# Changing an antibody Fv against a DUF4189 protein

The target is a DUF4189 domain-containing protein from Burkholderiales, and the sequence used may be one domain of it. The site spans one face of a helix, a pair of strands with the loop between them, and a loop near the C-terminus.

Target sequence: MNKALRARISVALALSAAASAFAADEPWAVAGQQGLVRLVIVPAALEKDTEAYARQVARLCEPERTCFLNFYTNSTGAPLAVPLPDAISNEATATFRRSTKNGAERFMWSCRMKLQEPCF

Starting antibody Fv: VH: EVQLVESGGGLVQPGGSLRLSCAASGFDIKYYQIHWVRQAPGKGLEWVASIYPFTGSTSYADSVKGRFTISADTSKNTAYLQMNSLRAEDTAVYYCARGLYSYDDDYDSNTFAYWGQGTLVTVSS VL: DIQMTQSPSSLSASVGDRVTITCRASQSISSNYLAWYQQKPGKAPKLLIYSASTLQSGVPSRFSGSRSGTDFTLTISSLQPEDFATYYCQQSYKGGRATFGQGTKVELK

All structures and outcomes here are computed by evaluating modelled interfaces, and none is measured. Antibody residues are marked heavy-chain or light-chain and numbered sequentially along each chain. Each round alters the running best, initially the starting design, and is compared with it.

## Heavy-chain Asp28→Phe and Leu100→Met

Heavy-chain Asp28 in CDR-H1 grazes target Gln116, and heavy-chain Leu100 in CDR-H3 grazes target Arg106. Hypothetically, would phenylalanine and methionine here make binding worse or better?

Far worse, by prediction, and the variant has no reliable placement on the target. Such faint contacts do not explain the loss, though either residue might support its loop's shape. The starting design stays.

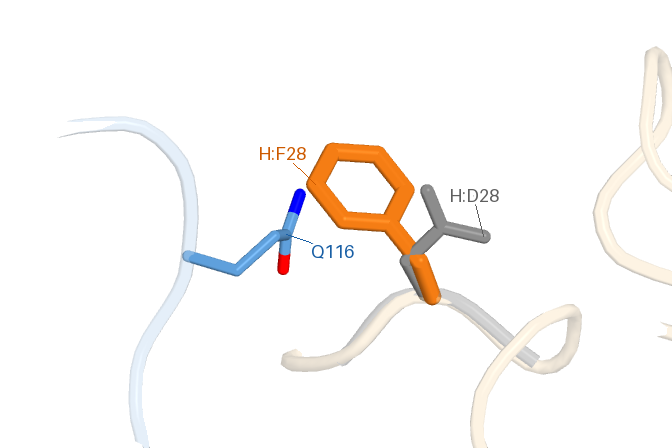
Heavy-chain Asp28→Phe near target Gln116, overlaid on the earlier pose, with the old side chain gray, the new one orange and the target blue. Dashes in these pictures mark polar contacts in a single prediction; the text counts only contacts that most of the models share.

## Heavy-chain Tyr52→Gly and light-chain Ser92→Lys

Heavy-chain Tyr52 in CDR-H2 lies against target Glu105 and Arg106 and hydrogen-bonds to the target's Phe107 backbone. Light-chain Ser92 in CDR-L3 skims target Asn102. What consequence do glycine and lysine here have?

Predicted binding becomes much weaker, and both are dropped. The glycine only brushes target Glu105, while the lysine rests on target Asn102 and heavy-chain Gln33 gains a bond to the target's Gly103 backbone. Losing the tyrosine's ring and hydroxyl is a plausible cause, but neither change is tested alone.

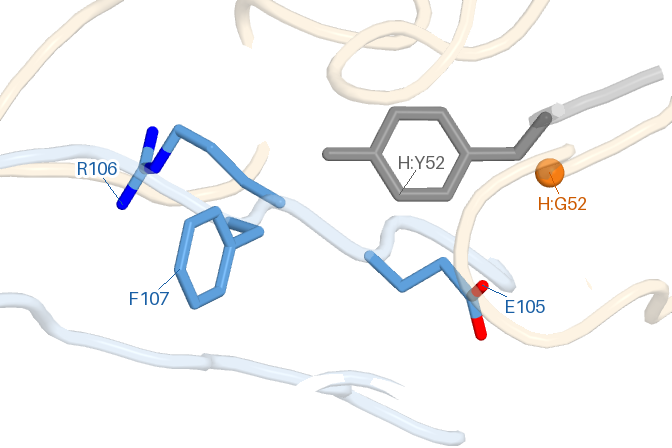
Heavy-chain Tyr52→Gly with target Glu105, Arg106 and Phe107.

## Heavy-chain Phe54→Tyr and light-chain Gly96→Leu

Heavy-chain Phe54 nestles among target Thr50, Tyr53, Ala54, Val57 and Phe107. Light-chain Gly96 makes a backbone-to-backbone hydrogen bond with target Asn102. Do tyrosine and leucine here make a better binder?

No, a far worse one in the model, with no trustworthy pose. A hydroxyl may suit the largely nonpolar pocket poorly, or leucine may disturb a turn that needs glycine. Neither is kept.

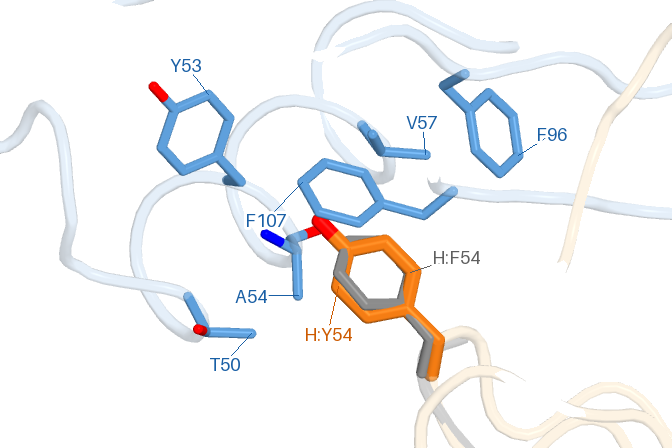
Heavy-chain Phe54→Tyr overlaid on the earlier pose, among target Thr50, Tyr53, Ala54, Val57 and Phe107.

## Light-chain Tyr93→Gln

Light-chain Tyr93 leans on target Lys101. Would glutamine be expected to bind worse or better?

Better, the model says, and this becomes the running best. The glutamine only lightly meets target Lys101 and Asn102, so added contact does not explain the gain. A slimmer polar side chain may sit more easily beside this polar loop.

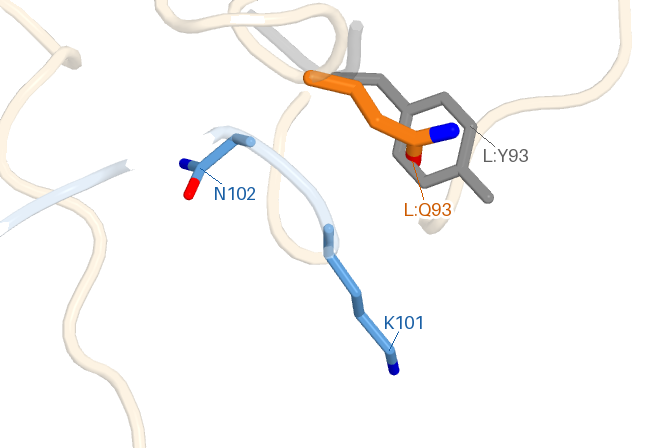
Light-chain Tyr93→Gln beside target Lys101 and Asn102.

## Heavy-chain Asp108→Pro

Heavy-chain Asp108 in CDR-H3 has only slight contact with target Asn102. What does proline here do to binding?

Very little, by prediction, so it is not adopted. The proline meets target Arg97, Ala104, Glu105 and Arg106, and its backbone bonds to target Asn102. The heavy-chain Asp105 backbone also bonds to target Arg106, and heavy-chain Tyr107 reaches target Phe68. The loop seems to rearrange without net benefit.

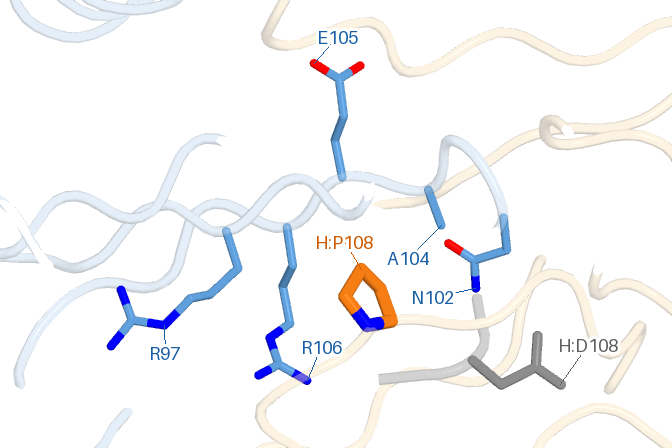
Heavy-chain Asp108→Pro with target Arg97, Asn102, Ala104, Glu105 and Arg106.

## Heavy-chain Ser57→Arg

Heavy-chain Ser57 hydrogen-bonds to target Glu105. Does arginine improve the binder?

No, its predicted binding is about the same, and serine stays. The arginine forms a salt bridge with target Glu64, bonds to the target's Gly103 backbone and lies along target Glu105. The cost of desolvating and immobilizing a long side chain may cancel these gains.

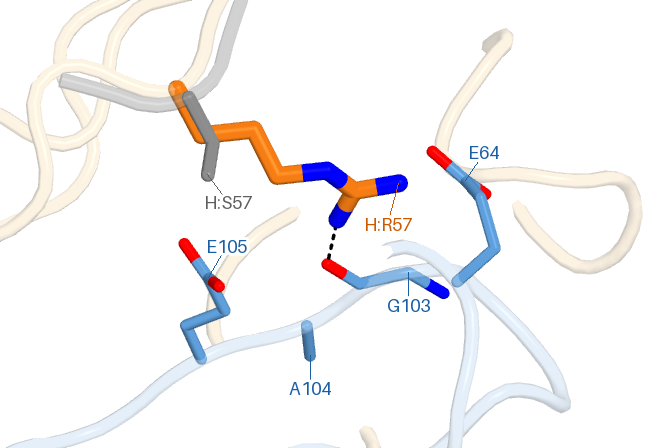
Heavy-chain Ser57→Arg with target Glu64, Gly103 and Glu105.

## Heavy-chain Phe54→Pro and Ser109→Lys, light-chain Tyr33→Asp

Heavy-chain Phe54 fills the pocket between the target's helix and its Phe107. Heavy-chain Ser109 grazes target Ala104, and light-chain Tyr33 in CDR-L1 rests on target Asn102. Would proline, lysine and aspartate, respectively, help or hurt?

They hurt badly in the prediction, leaving the pose uncertain, and are discarded. Two aromatic contacts go at once, which could explain it, though the three effects cannot be separated.

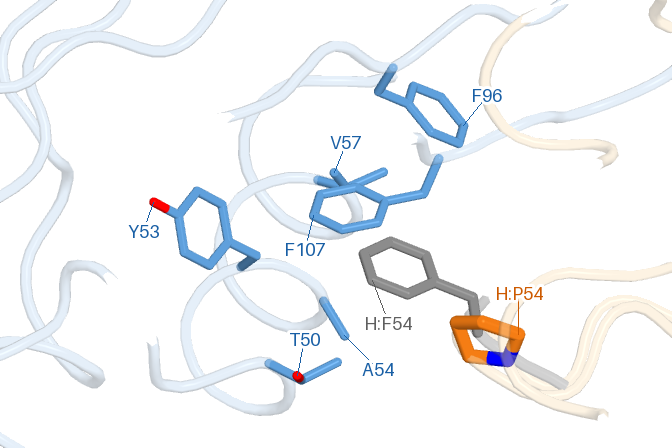
Heavy-chain Phe54→Pro overlaid on the earlier pose, near target Tyr53, Val57, Phe96 and Phe107.

## Heavy-chain Gln33→His

Heavy-chain Gln33 in CDR-H1 just reaches target Glu105. What follows if it becomes histidine?

Modelled binding weakens sharply, with no dependable pose, so glutamine stays. The old contact is too slight to explain this, though the stiffer ring may fit poorly among its present neighbours.

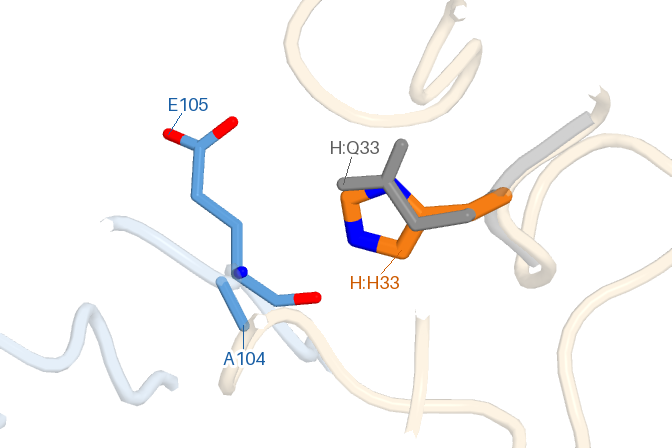
Heavy-chain Gln33→His overlaid on the earlier pose, beside target Ala104 and Glu105.

## Heavy-chain Phe54→Tyr and light-chain Tyr33→Pro

Heavy-chain Phe54 sits against the target's helix, and light-chain Tyr33 against target Asn102. Is the binder better with tyrosine and proline, respectively?

No, it is predicted to be far worse and cannot be placed with confidence. Both variants with heavy-chain Tyr54 have now fared badly, casting suspicion on the hydroxyl, but each carries another potentially disruptive change. The running best stands.

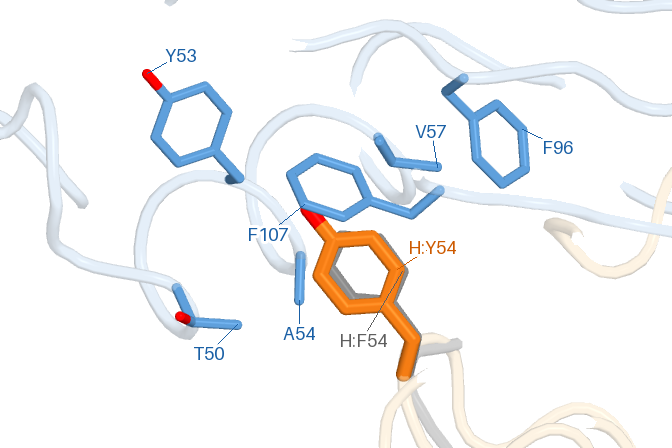
Heavy-chain Phe54→Tyr overlaid on the earlier pose, with target Thr50, Tyr53, Val57 and Phe107.

## Heavy-chain Lys30→Phe and Tyr103→Phe

Heavy-chain Lys30 touches target Thr50 and forms a salt bridge with target Glu51. Heavy-chain Tyr103 lies on target Met108 and Phe120. Hypothetically, would phenylalanine at both make binding worse or better?

Much worse, as computed, with no settled pose, and the pair is dropped. Phenylalanine cannot make the salt bridge, a plausible cause, although the tyrosine's lost hydroxyl may matter too.

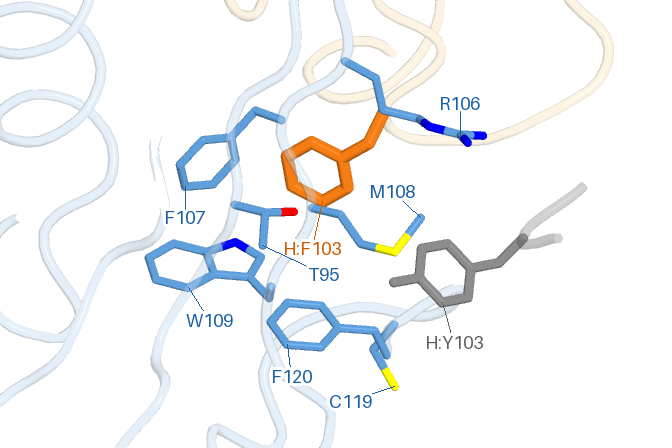
Heavy-chain Tyr103→Phe overlaid on the earlier pose, near target Met108 and Phe120.

## Heavy-chain Tyr52→His, Ser57→Lys and Asp104→Glu

Heavy-chain Tyr52 spans target Glu105 to Phe107, heavy-chain Ser57 bonds to target Glu105, and heavy-chain Asp104 skims target Arg106. What effect do histidine, lysine and glutamate have, in that order?

Predicted binding falls steeply and the pose is unreliable, so none is kept. Since arginine was tolerated in place of the serine, suspicion leans toward the histidine, which may be too short to reach the target's backbone. No variant isolates it.

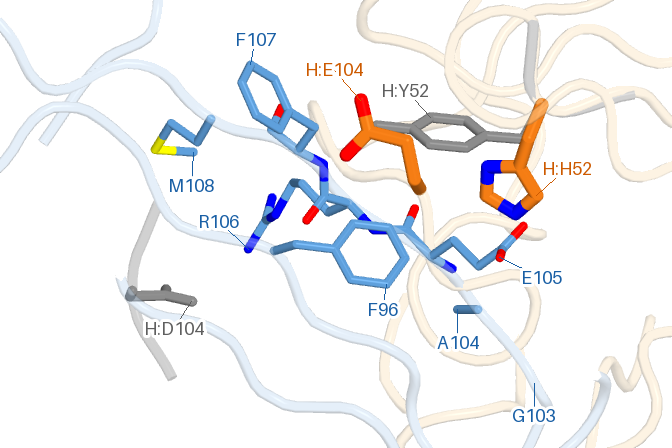
Heavy-chain Tyr52→His and Asp104→Glu overlaid on the earlier pose, with target Glu105, Arg106 and Phe107.

## Heavy-chain Gln33→His, Tyr107→Ile and Asp108→Pro

Heavy-chain Gln33 grazes target Glu105, heavy-chain Tyr107 presses on target Arg106, and heavy-chain Asp108 grazes target Asn102. Do histidine, isoleucine and proline together make a better binder?

Yes, by prediction, and all three enter the running best. The histidine settles against target Glu105, the isoleucine has no lasting target contact, and the proline brushes target Asn102. Heavy-chain Asp105 gains a salt bridge with target Arg106.

Alone, the histidine was strongly unfavorable and the proline neutral. A reshaped CDR-H3 may accommodate the histidine and open target Arg106 to the aspartate, but the credit belongs to the combination.

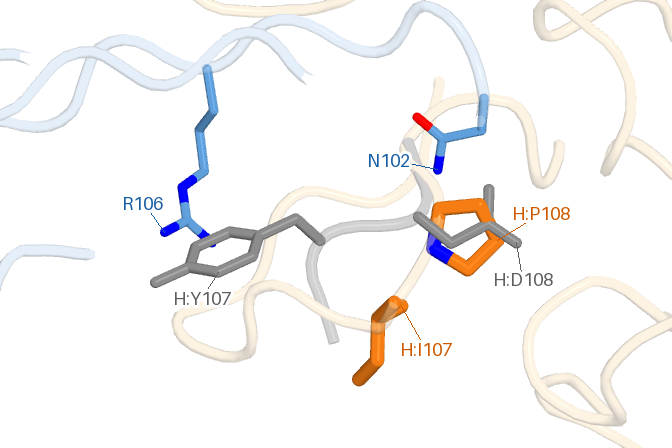
Heavy-chain Tyr107→Ile and Asp108→Pro with target Asn102 and Arg106.

## Heavy-chain Phe54→Lys

Heavy-chain Phe54 still contacts target Thr50, Tyr53, Ala54, Val57 and Phe107. Would lysine there be worse or better?

Far worse, the model predicts, and it finds no convincing pose. This change stands alone, so the position itself matters: a flexible, charged side chain probably cannot replace a nonpolar ring in this pocket. Phenylalanine stays.

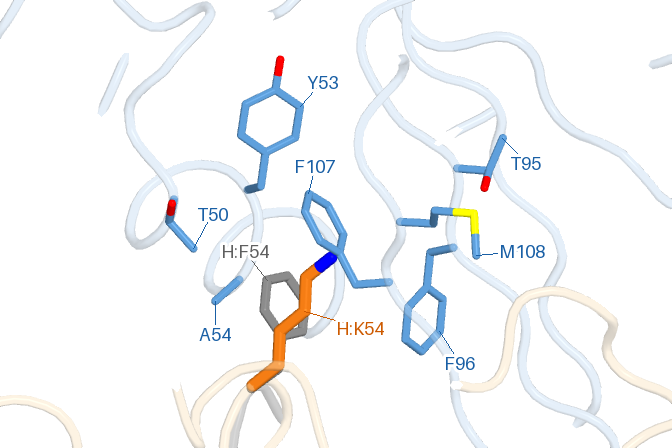
Heavy-chain Phe54→Lys overlaid on the earlier pose, among target Thr50, Tyr53, Ala54 and Phe107.

## Heavy-chain His33→Arg, Tyr52→Glu and Tyr101→Met

Heavy-chain His33 and Tyr52 both rest on target Glu105, and the tyrosine also meets target Arg106. Heavy-chain Tyr101 covers target Arg106, Met108 and Pro118, and both tyrosines bond to the target's Phe107 backbone. What do arginine, glutamate and methionine, respectively, do to binding?

They greatly weaken it in the model, leaving no credible pose, and are discarded. Both backbone-bonding hydroxyls vanish and a negative charge arrives near target Glu105, and any of this could contribute.

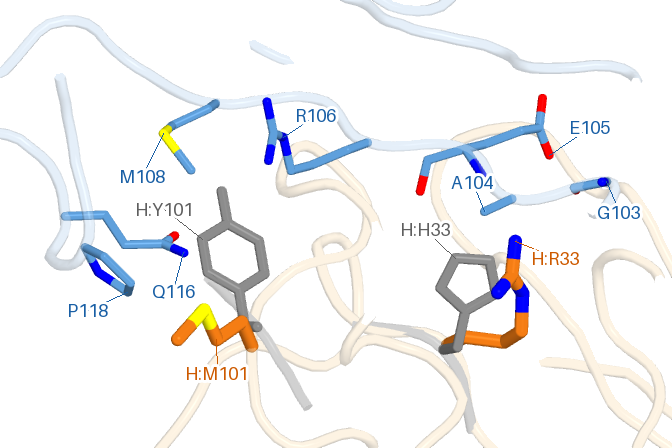
Heavy-chain Tyr101→Met and His33→Arg overlaid on the earlier pose, with target Glu105, Arg106, Met108 and Pro118.

## Light-chain Ser92→Glu and Lys94→Pro

Light-chain Ser92 skims target Asn102, while light-chain Lys94 has no persistent target contact. Do glutamate and proline here improve the binder?

Yes, the prediction improves, giving a new running best. The glutamate hydrogen-bonds to target Asn102, and the proline lightly follows the target loop from Thr100 to Gly103. Heavy-chain His33 now also meets target Ala104, and light-chain Tyr33 meets target Lys101. A stiffer, less positive CDR-L3 may suit this lysine-bearing loop, though neither change is isolated.

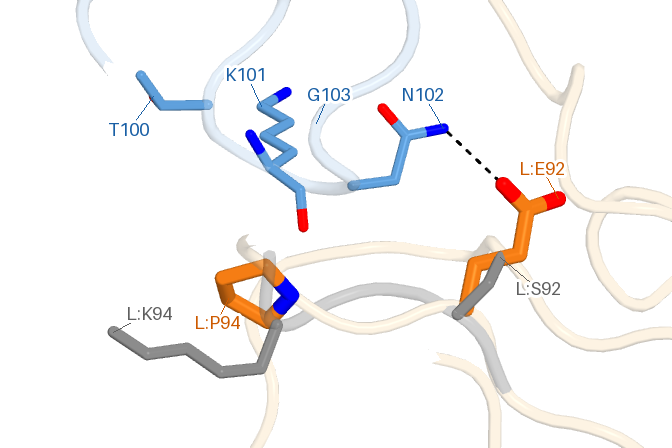
Light-chain Lys94→Pro and Ser92→Glu beside target Thr100 to Gly103, with the old binder overlaid on the new pose.

## Heavy-chain Asn110→Gln and light-chain Gly96→Thr

The heavy-chain Asn110 side chain and the light-chain Gly96 backbone both hydrogen-bond to the target's Asn102 backbone. Would glutamine and threonine make binding worse or better?

Considerably worse, by prediction, with the pose in doubt, and neither is kept. A longer amide or a branched residue replacing glycine could each upset this closely spaced grip.

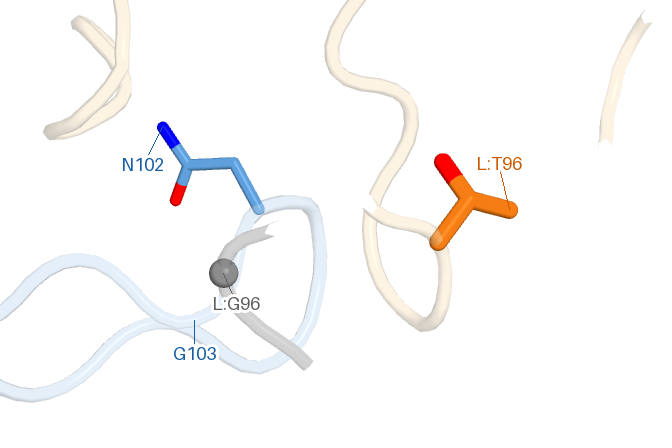
Light-chain Gly96→Thr overlaid on the earlier pose, beside target Asn102 and Gly103.

## Heavy-chain Thr55→Val

Heavy-chain Thr55 lies against target Phe96 and Glu105 and hydrogen-bonds to the glutamate. What consequence does valine have?

Predicted binding becomes much weaker, so threonine stays. The valine only brushes target Val57, Phe96 and Glu105. It has nearly threonine's shape, with a methyl replacing the hydroxyl, so the lost hydrogen bond is the likely cause.

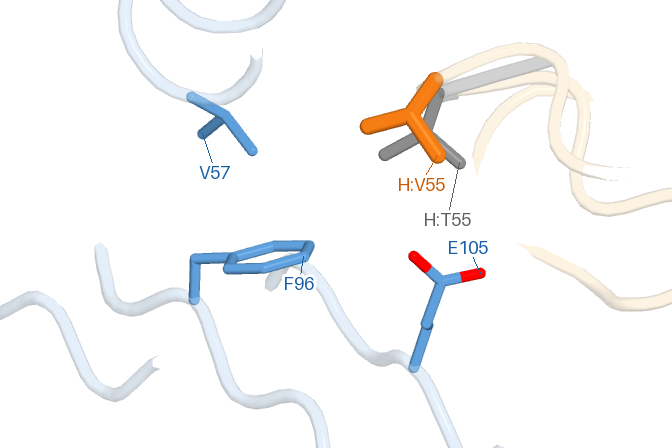
Heavy-chain Thr55→Val with target Val57, Phe96 and Glu105.

## The resulting design

The overall best carries heavy-chain Gln33→His, Tyr107→Ile and Asp108→Pro with light-chain Ser92→Glu, Tyr93→Gln and Lys94→Pro. Its predicted binding is far better than the start's, and its interface is modelled with confidence.

Final sequence: VH: EVQLVESGGGLVQPGGSLRLSCAASGFDIKYYHIHWVRQAPGKGLEWVASIYPFTGSTSYADSVKGRFTISADTSKNTAYLQMNSLRAEDTAVYYCARGLYSYDDDIPSNTFAYWGQGTLVTVSS VL: DIQMTQSPSSLSASVGDRVTITCRASQSISSNYLAWYQQKPGKAPKLLIYSASTLQSGVPSRFSGSRSGTDFTLTISSLQPEDFATYYCQQEQPGGRATFGQGTKVELK

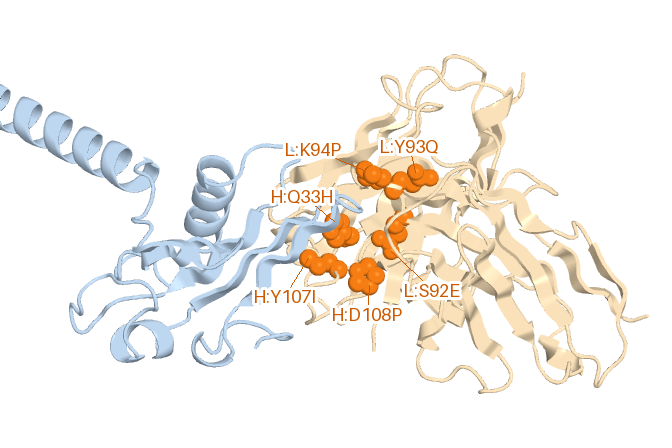
The final complex, with the target pale blue, the binder pale orange and the side chains that differ from the start as orange spheres.

## What does this target want from a binder?

The predictions favor a nonpolar ring at heavy-chain 54, between the target's helix and its Phe107, and a hydroxyl at heavy-chain 55 for target Glu105. These have the clearest support from single changes. They also favor keeping heavy-chain Tyr52 and Tyr101 along the target strand and heavy-chain Lys30 opposite target Glu51, though these were changed only in groups. Heavy-chain Tyr31, never varied, lies on target Phe107 and Trp109.

Around target Lys101 and Asn102, the favored partners are mostly polar or compact: light-chain Glu92, Gln93, Pro94 and Gly96 and heavy-chain Asn110, with light-chain Tyr33 alongside. Heavy-chain His33 is favored only together with heavy-chain Ile107 and Pro108.

The predictions argue against putting a charge in the nonpolar pocket, removing the hydroxyl at heavy-chain 55 and, less certainly, replacing the strand-facing tyrosines or enlarging light-chain Gly96. Extra contacts alone, such as those of heavy-chain Arg57, need not bring any predicted gain.